Designing a nanobody against an Aquimarina sorting domain

An exposed stretch of beta sheet poses a mixed chemical problem when greasy side chains lie beside arginines and lysines: a binder must cover the hydrocarbon without stranding the charges away from water. Such a site, with an adjoining loop, was the subject here, on a T9SS type A sorting domain-containing protein from Aquimarina sp. RZ0. All structures and binding effects below were predicted, and none was measured.

Target: MLMFVLYIIDNNDTFDGINIYPNPIISTISISLEEINDSSVQIMNIIGNVIIDKKMESKMTHIDLQDMPKGMYLMRIRSNNKTVIKKVIKE

Starting nanobody: QVQLVESGGGSVQAGGSLRLSCAASGYIDGIIQMGWFRQAPGKEREGVAALIPVFDITYYADSVKGRFTVSLDNAKNTVYLQMNSLKPEDTALYYCAASTTPSGGVPLPETVNYWGQGTQVTVSA

The predicted pose of the binder on its target:
Amino acid sequence: MLMFVLYIIDNNDTFDGINIYPNPIISTISISLEEINDSSVQIMNIIGNVIIDKKMESKMTHIDLQDMPKGMYLMRIRSNNKTVIKKVIKE
Amino acid sequence: QVQLVESGGGSVQAGGSLRLSCAASGYIDGIIQMGWFRQAPGKEREGVAALIPVFDITYYADSVKGRFTVSLDNAKNTVYLQMNSLKPEDTALYYCAASTTPSGGVPLPETVNYWGQGTQVTVSA
Repeated sequence: MLMFVLYIIDNNDTFDGINIYPNPIISTISISLEEINDSSVQIMNIIGNVIIDKKMESKMTHIDLQDMPKGMYLMRIRSNNKTVIKKVIKE
Repeated sequence: QVQLVESGGGSVQAGGSLRLSCAASGYIDGIIQMGWFRQAPGKEREGVAALIPVFDITYYADSVKGRFTVSLDNAKNTVYLQMNSLKPEDTALYYCAASTTPSGGVPLPETVNYWGQGTQVTVSA
């Protein structure tokens, strides 16, 4: 999250050591972190249903989303007092 | 730790306009949705408008659609409610609200994580 006010996260693929690719997602999304400290990822649809809720136990996480319906989703990554929110597209 | 401060309320004649502002401050971890609720005397608090910036989606209650517009100035962390063609039935205490999840529609009060103190809007006939 930027600074002291959180809630608008741009389309930056790299933010504070977090790298997310590819977007759009075809089948698998990869998330890299510089540090692991109580780290997790959620993916939810536009009505708030959580599709993925996974603890990240390594600096590189791969998630198979082949069966996820095409559309627009929100990804929330929490790590060590930081939250990154990003729009992701499944194709 | 999170503050939402509304301003811009006041008295106006029917047909007039007001613009409400909600300045967000503090550290809001994971806030996804910002919006406005209102509560008239003797009535339940109801959702008016909501905005999900990451999706560029807005929602409006049917009673205000076409007259009210919600928007965000990301640089100022400030959400606005532009209220045009005001009617006496719009008289209410207006609350800024923030949520950590998207609602998929006009939000319900129980889904709100943070509330402002409210700003009064009074519309006279």

Numbering runs sequentially along each chain, without an antibody scheme. Every substitution was made in the binder, and each trial was compared with the parent, the best design up to that point.

Trial 1. Pro102 in CDR3, which rested against the target's Met44, Ile46 and Gly48, was changed to Leu. On this prediction, the substitution would make binding no different, so the parent stayed. Leucine lost Met44, while binder Val54 picked up the target's Leu74 and Ile85, perhaps an even trade.

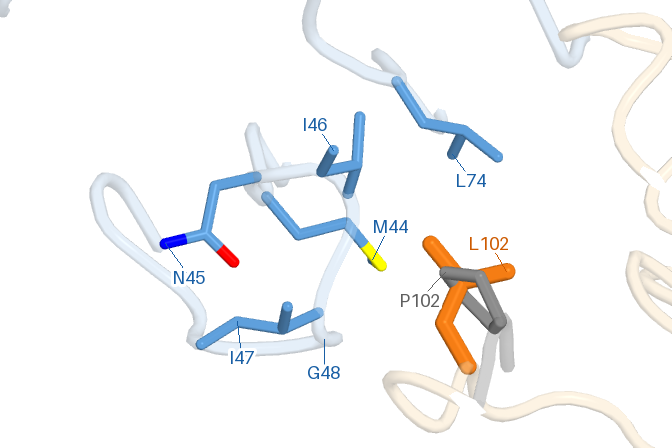
Pro102 to Leu near target Met44, Ile46 and Gly48, with the old side chain gray, the new one orange and target residues blue. The close-ups each come from a single predicted structure, whose polar contacts are dashed; the text goes by what most predictions agree on, which may be fewer bonds.

Trial 2. Ile31 in CDR1, which grazed the target's Leu6 and Tyr7, became Leu, together with Pro102 to Leu. In this variant, the predicted interaction was strengthened, and it became the parent. Leu31 settled against Leu6, and Leu102 reached Leu74 while keeping proline's contacts, though binder Tyr27 lost a hydrogen bond to the target's Asn81 backbone. Since Leu102 alone had been neutral, the gain probably came from Leu31 or the pairing.

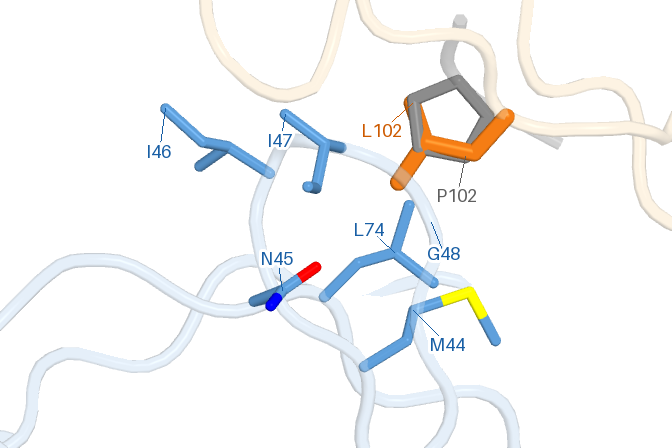
Pro102 to Leu near target Met44, Ile46, Gly48 and Leu74.

Trial 3. Phe55 in CDR2 became Ile, and Leu102 became Arg. The ring had lain against the target's Ile46, Met72, Tyr73, Leu74 and Lys87, and the leucine against Met44, Ile46, Gly48 and Leu74. The changes greatly decreased the binder's predicted affinity. No reliable binding arrangement emerged. Shrinking the ring or pushing a charge into a greasy patch could each have been responsible.

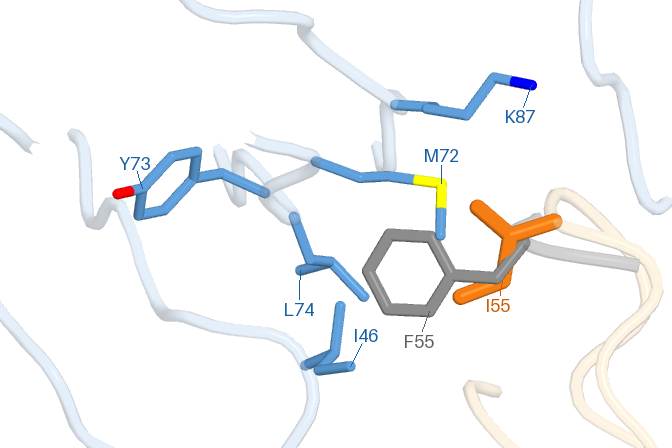
Phe55 to Ile, laid onto the parent's pose, near target Ile46, Met72 and Leu74.

Trial 4. Tyr27 became Ile, Ile57 became Thr and Ser103 became Trp. These had only brushed the target, at Thr83, at Met72, and at Ile46 and Ile47, respectively. Predicted binding suffered badly. The binder could not be placed with confidence, which such slight original contacts did not explain.

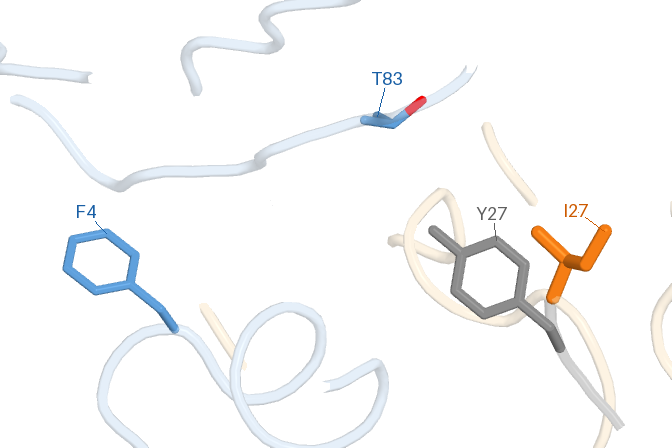
Tyr27 to Ile near target Phe4 and Thr83.

Trial 5. Phe55, spanning the target's patch from Ile46 to Lys87, became Leu on its own. On this prediction, the substitution would make binding far weaker. No dependable pose was found, suggesting that this parent relied on the ring's broad surface.

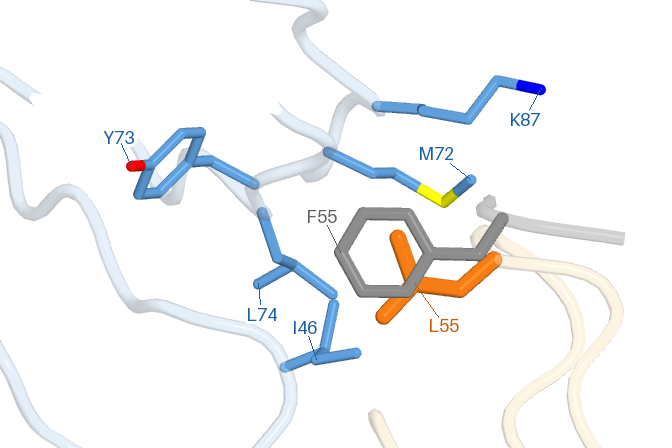
Phe55 to Leu near target Ile46, Met72, Tyr73, Leu74 and Lys87.

Trial 6. Phe55 to Leu was paired with Thr100 to Asp in CDR3, where the backbone hydrogen-bonded to the target's Arg76. In this variant, the modelled interaction was weakened. Asp100 kept that bond but formed no salt bridge, and Leu55 missed Ile46 and Tyr73. The binder shifted, pulling its Asp29 off the target's Thr83 and its Val54 off Lys87, losses that may account for the decline.

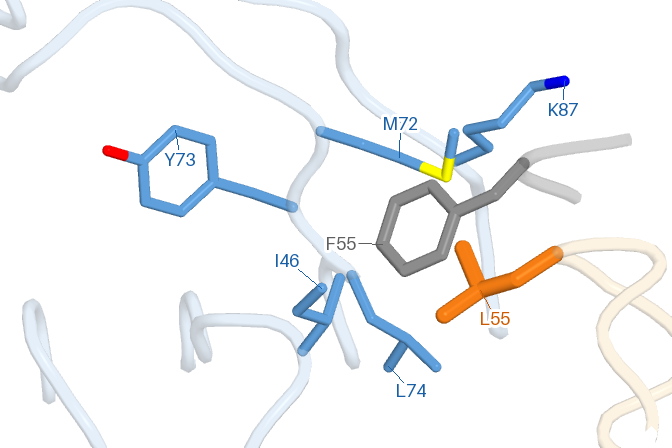
Phe55 to Leu near target Met72, Leu74 and Lys87.

Trial 7. Gly30 in CDR1, in faint contact with the target's Thr83 and Ile85, became Asp. The change increased the binder's predicted affinity and was carried forward. Asp30 formed salt bridges with the target's Arg76 and Arg78, a backbone hydrogen bond to Arg76 and a hydrogen bond to Thr83. The pose moved: binder Asp29 let go of Thr83, Ile32 gained Met44 and Arg76, and Leu102 gained Ile47. A carboxylate meeting two positive side chains was the likely source of the benefit.

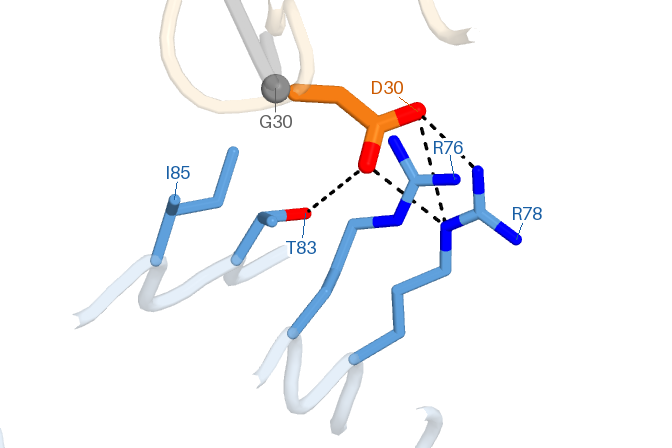
Gly30 to Asp near target Arg76, Arg78 and Thr83.

Trial 8. Tyr27 became Asp, Leu31 became Thr and Val54 became Phe. In the parent, Tyr27 hydrogen-bonded to the target's Thr83, Leu31 skimmed Ile85, and Val54 in CDR2 sat against Leu74, Ile85, Lys86 and Lys87. Predicted binding suffered heavily. Asp27 found no lasting partner, Phe54 missed both lysines, and binder Asp30, Ile32 and Leu102 also shed contacts. The ring may have been too bulky, though its effect was not isolated.

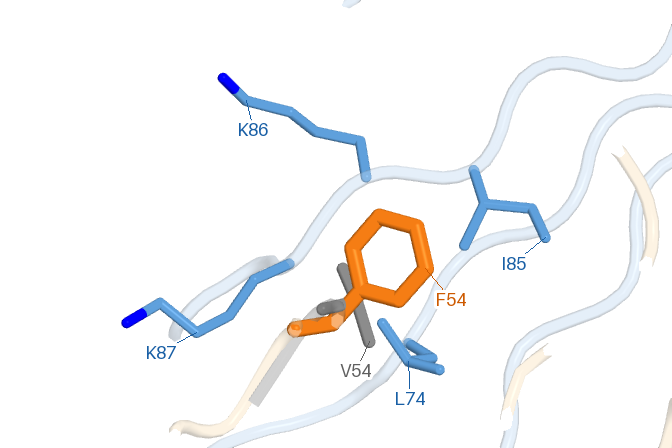
Val54 to Phe near target Leu74, Ile85, Lys86 and Lys87.

Trial 9. Ile32 in CDR1 became Val, Phe55 became Tyr and Thr100 became Ile. Ile32 had touched the target's Met44, Leu74 and Arg76, Phe55 its usual patch, and Thr100 Arg76. On this prediction, the substitutions would make binding much weaker. No trustworthy complex resulted. A shortened side chain at 32 or a buried hydroxyl at 55 were possible causes.

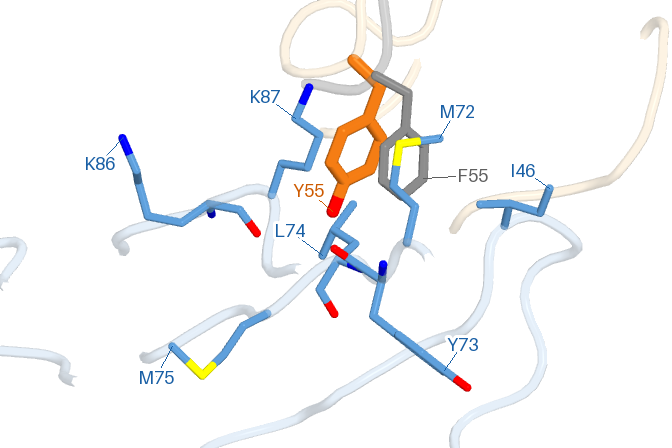
Phe55 to Tyr, laid onto the parent's pose, near target Met72, Tyr73 and Leu74.

Trial 10. Phe55, with its contacts unchanged, again became Leu alone, now in the parent carrying Asp30. The predicted interaction was sharply weakened. Leucine gave up only the target's Tyr73, a small loss that hardly explained so large a drop.

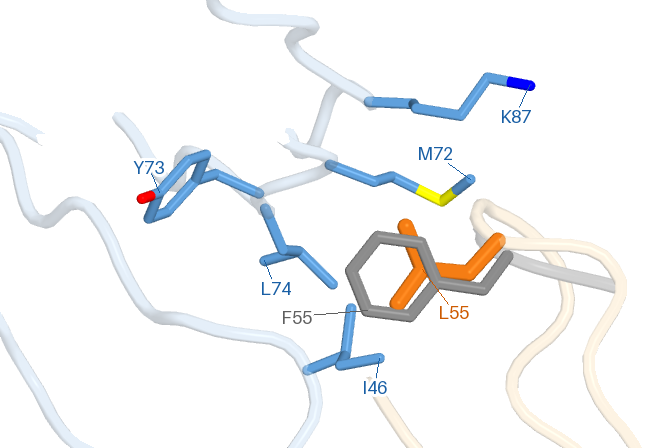
Phe55 to Leu near target Ile46, Met72, Tyr73, Leu74 and Lys87.

Trial 11. Phe55 to Leu was joined by Pro107 to Met and Leu108 to Pro, at CDR3 positions with no steady hold on the target. The changes decreased the binder's predicted affinity. Neither new CDR3 residue engaged the target. Leu55 lacked Ile46 and Tyr73, and binder Val54 lost Leu74, so thinner hydrophobic coverage may have been the cost.

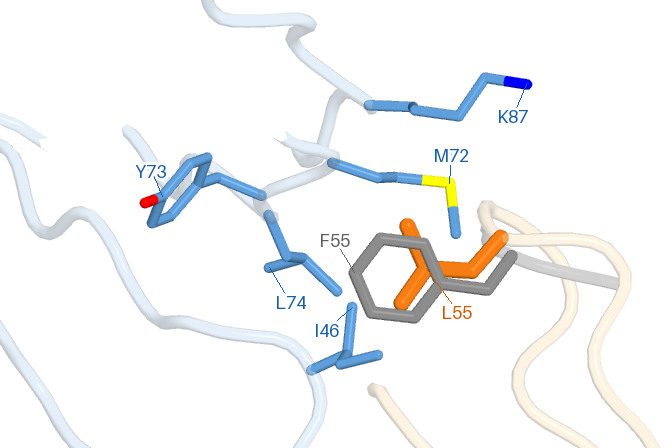
Phe55 to Leu near target Ile46, Met72 and Leu74.

Trial 12. Leu31 became Tyr, Val54 became Gln and Phe55 became Ile. The first had grazed the target's Ile85, while the other two met over Leu74 and Lys87. Predicted binding suffered severely, and the binder's position became uncertain. A polar amide next to a smaller side chain plausibly covered Leu74 poorly.

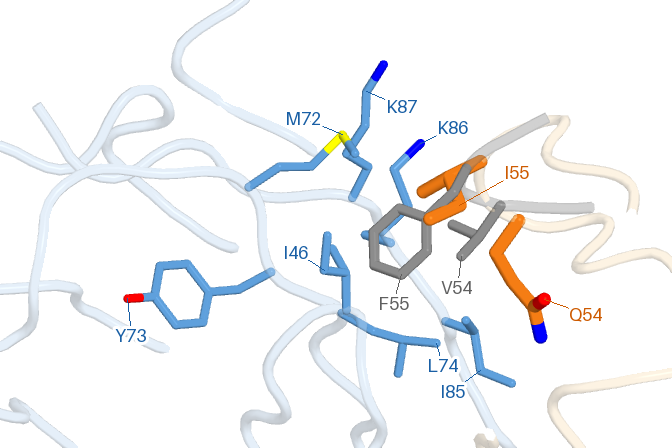
Phe55 to Ile and Val54 to Gln, laid onto the parent's pose, near target Leu74, Ile85 and Lys87.

Trial 13. Tyr27 became Ala, Asp30 became Asn and Gly104 in CDR3 became Phe. Tyr27 had bonded to the target's Thr83, Asp30 had paired with both arginines, and Gly104 had brushed Ile46 and Ile47. On this prediction, the substitutions would make binding far weaker. No convincing pose remained. Neutral asparagine cannot form salt bridges, although the other substitutions could also have contributed.

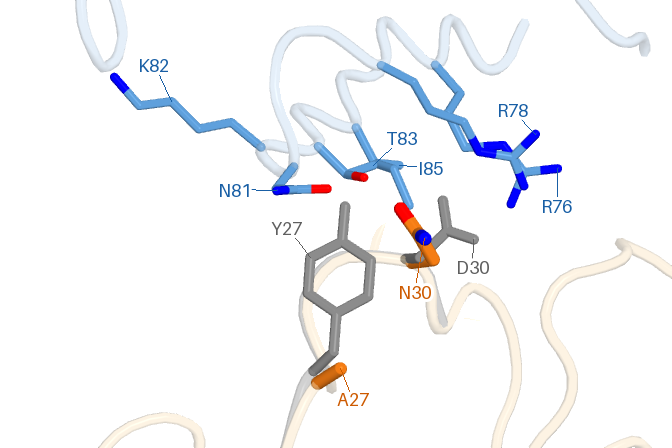
Asp30 to Asn and Tyr27 to Ala, laid onto the parent's pose, near target Arg76, Arg78 and Thr83.

Trial 14. Asp29, lightly touching the target's Thr83 and Ile85, became Ala, while Thr100 by Arg76 and Gly104 by Ile46 both became Tyr. In this variant, the computed interaction was greatly weakened. The complex could not be modelled reliably, perhaps because two large rings crowded CDR3.

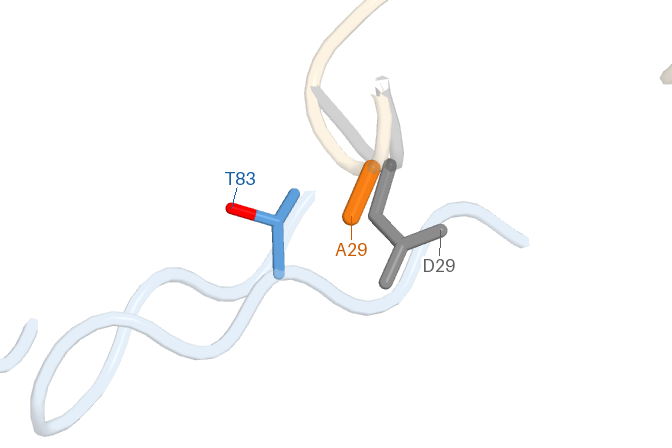
Asp29 to Ala, laid onto the parent's pose, near target Thr83.

Trial 15. Phe55, on the patch around the target's Met72 and Leu74, became Pro. The change steeply decreased the binder's predicted affinity and left no credible pose. Proline offers little reach and restricts the backbone, so it may have both uncovered the patch and distorted CDR2.

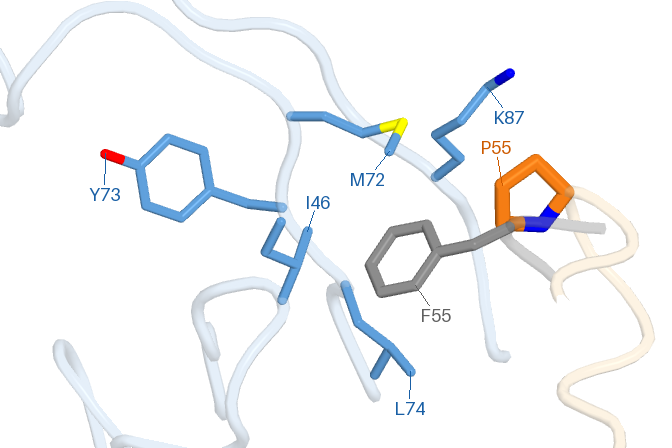
Phe55 to Pro, laid onto the parent's pose, near target Ile46, Met72 and Leu74.

Trial 16. Leu31, at the edge of the target's Ile85, became Phe, and Phe55 on the neighboring patch became Ile. Predicted binding suffered. Phe31 added no contact, and Ile55 missed Ile46 and Tyr73. Binder Asp29 regained Thr83 but Ile32 lost Leu74, again suggesting poorer hydrophobic coverage.

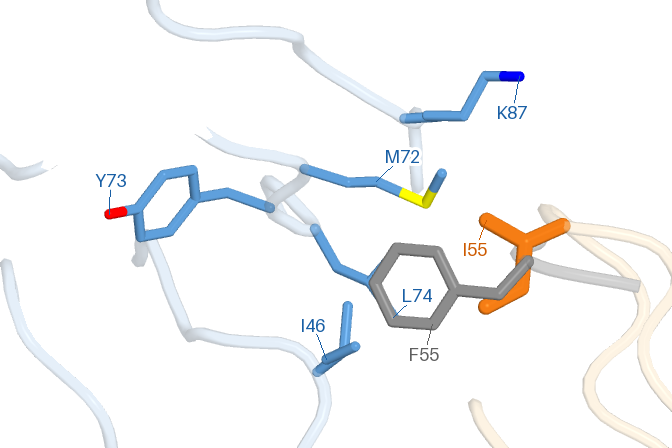
Phe55 to Ile near target Met72, Leu74 and Lys87.

Trial 17. Ile32 became Trp and Val54 became Phe, both having rested on the target's Leu74. On this prediction, the substitutions would make binding much weaker. No well-defined complex appeared, and two enlarged side chains may have competed for the same space.

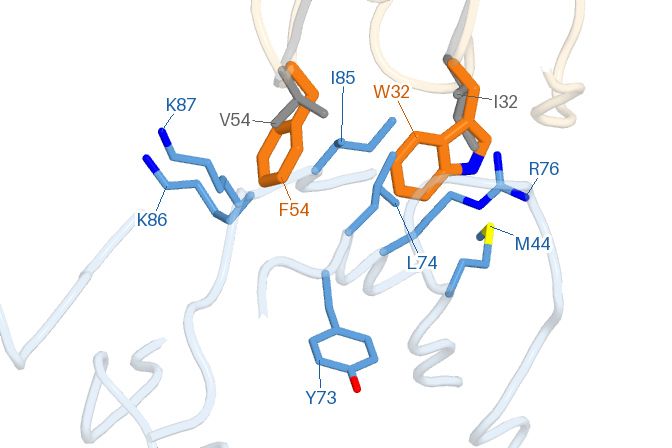
Ile32 to Trp and Val54 to Phe, laid onto the parent's pose, near target Met44, Leu74 and Ile85.

Trial 18. Phe55 became Leu, Leu102 returned to Pro, and Leu108 became Pro. Phe55 had held its usual patch, Leu102 had touched the target's Ile46, Ile47, Gly48 and Leu74, and Leu108 had no steady contact. In this variant, the predicted interaction was strengthened, and all three were kept. Leu55 retained everything except Tyr73, and Pro102 traded Ile47 for Met44. Binder Ile32 exchanged Arg76 for Ile85, and Gly104 formed a backbone-to-backbone hydrogen bond with the target's Ile46. The prolines may have shaped CDR3 well enough to offset the lost ring, but no single substitution could be credited.

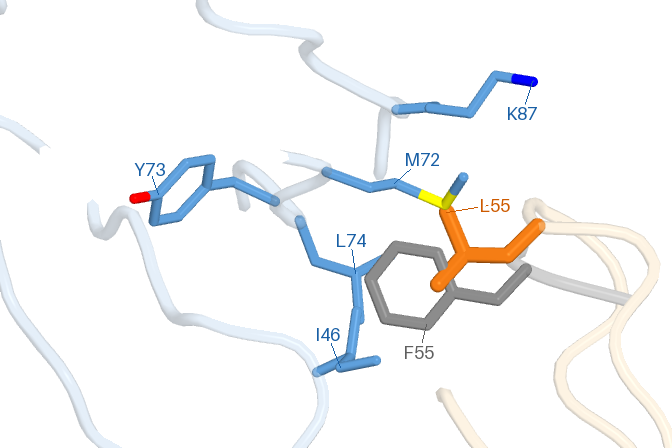
Phe55 to Leu near target Ile46, Met72, Leu74 and Lys87.

That variant was the best overall, carrying Gly30 to Asp, Ile31 to Leu, Phe55 to Leu and Leu108 to Pro. It was predicted to bind far better than the start, with moderate confidence in its interface.

Final nanobody: QVQLVESGGGSVQAGGSLRLSCAASGYIDDLIQMGWFRQAPGKEREGVAALIPVLDITYYADSVKGRFTVSLDNAKNTVYLQMNSLKPEDTALYYCAASTTPSGGVPPPETVNYWGQGTQVTVSA

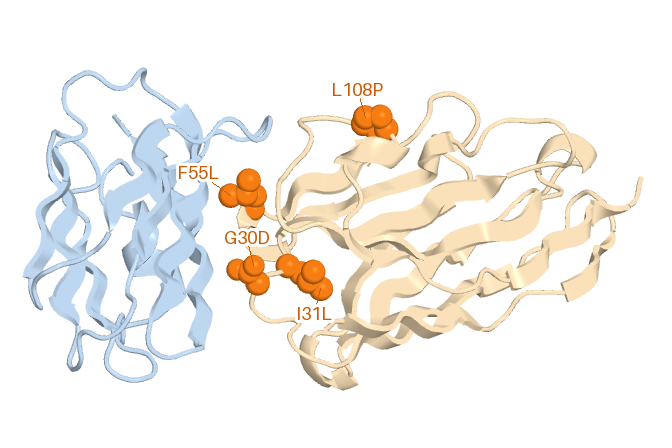
The final complex, with the target pale blue, the binder pale orange and side chains differing from the start as orange spheres.

The predictions favored an acidic side chain at binder position 30, facing the target's Arg76 and Arg78, and hydrophobic cover around the target's Leu74 from binder Ile32, Val54, position 55 and Pro or Leu at 102. Position 55 was sensitive to context: phenylalanine was preferred except when leucine came with prolines at both 102 and 108. Binder Thr100 and Gly104 contributed through their backbones, bonding to the target's Arg76 and Ile46. The predictions disfavored proline at 55 and, on the weaker evidence of combined substitutions, large rings at 32, 54, 100 or 104, polar or charged groups on the hydrophobic patch, and loss of the charge at 30.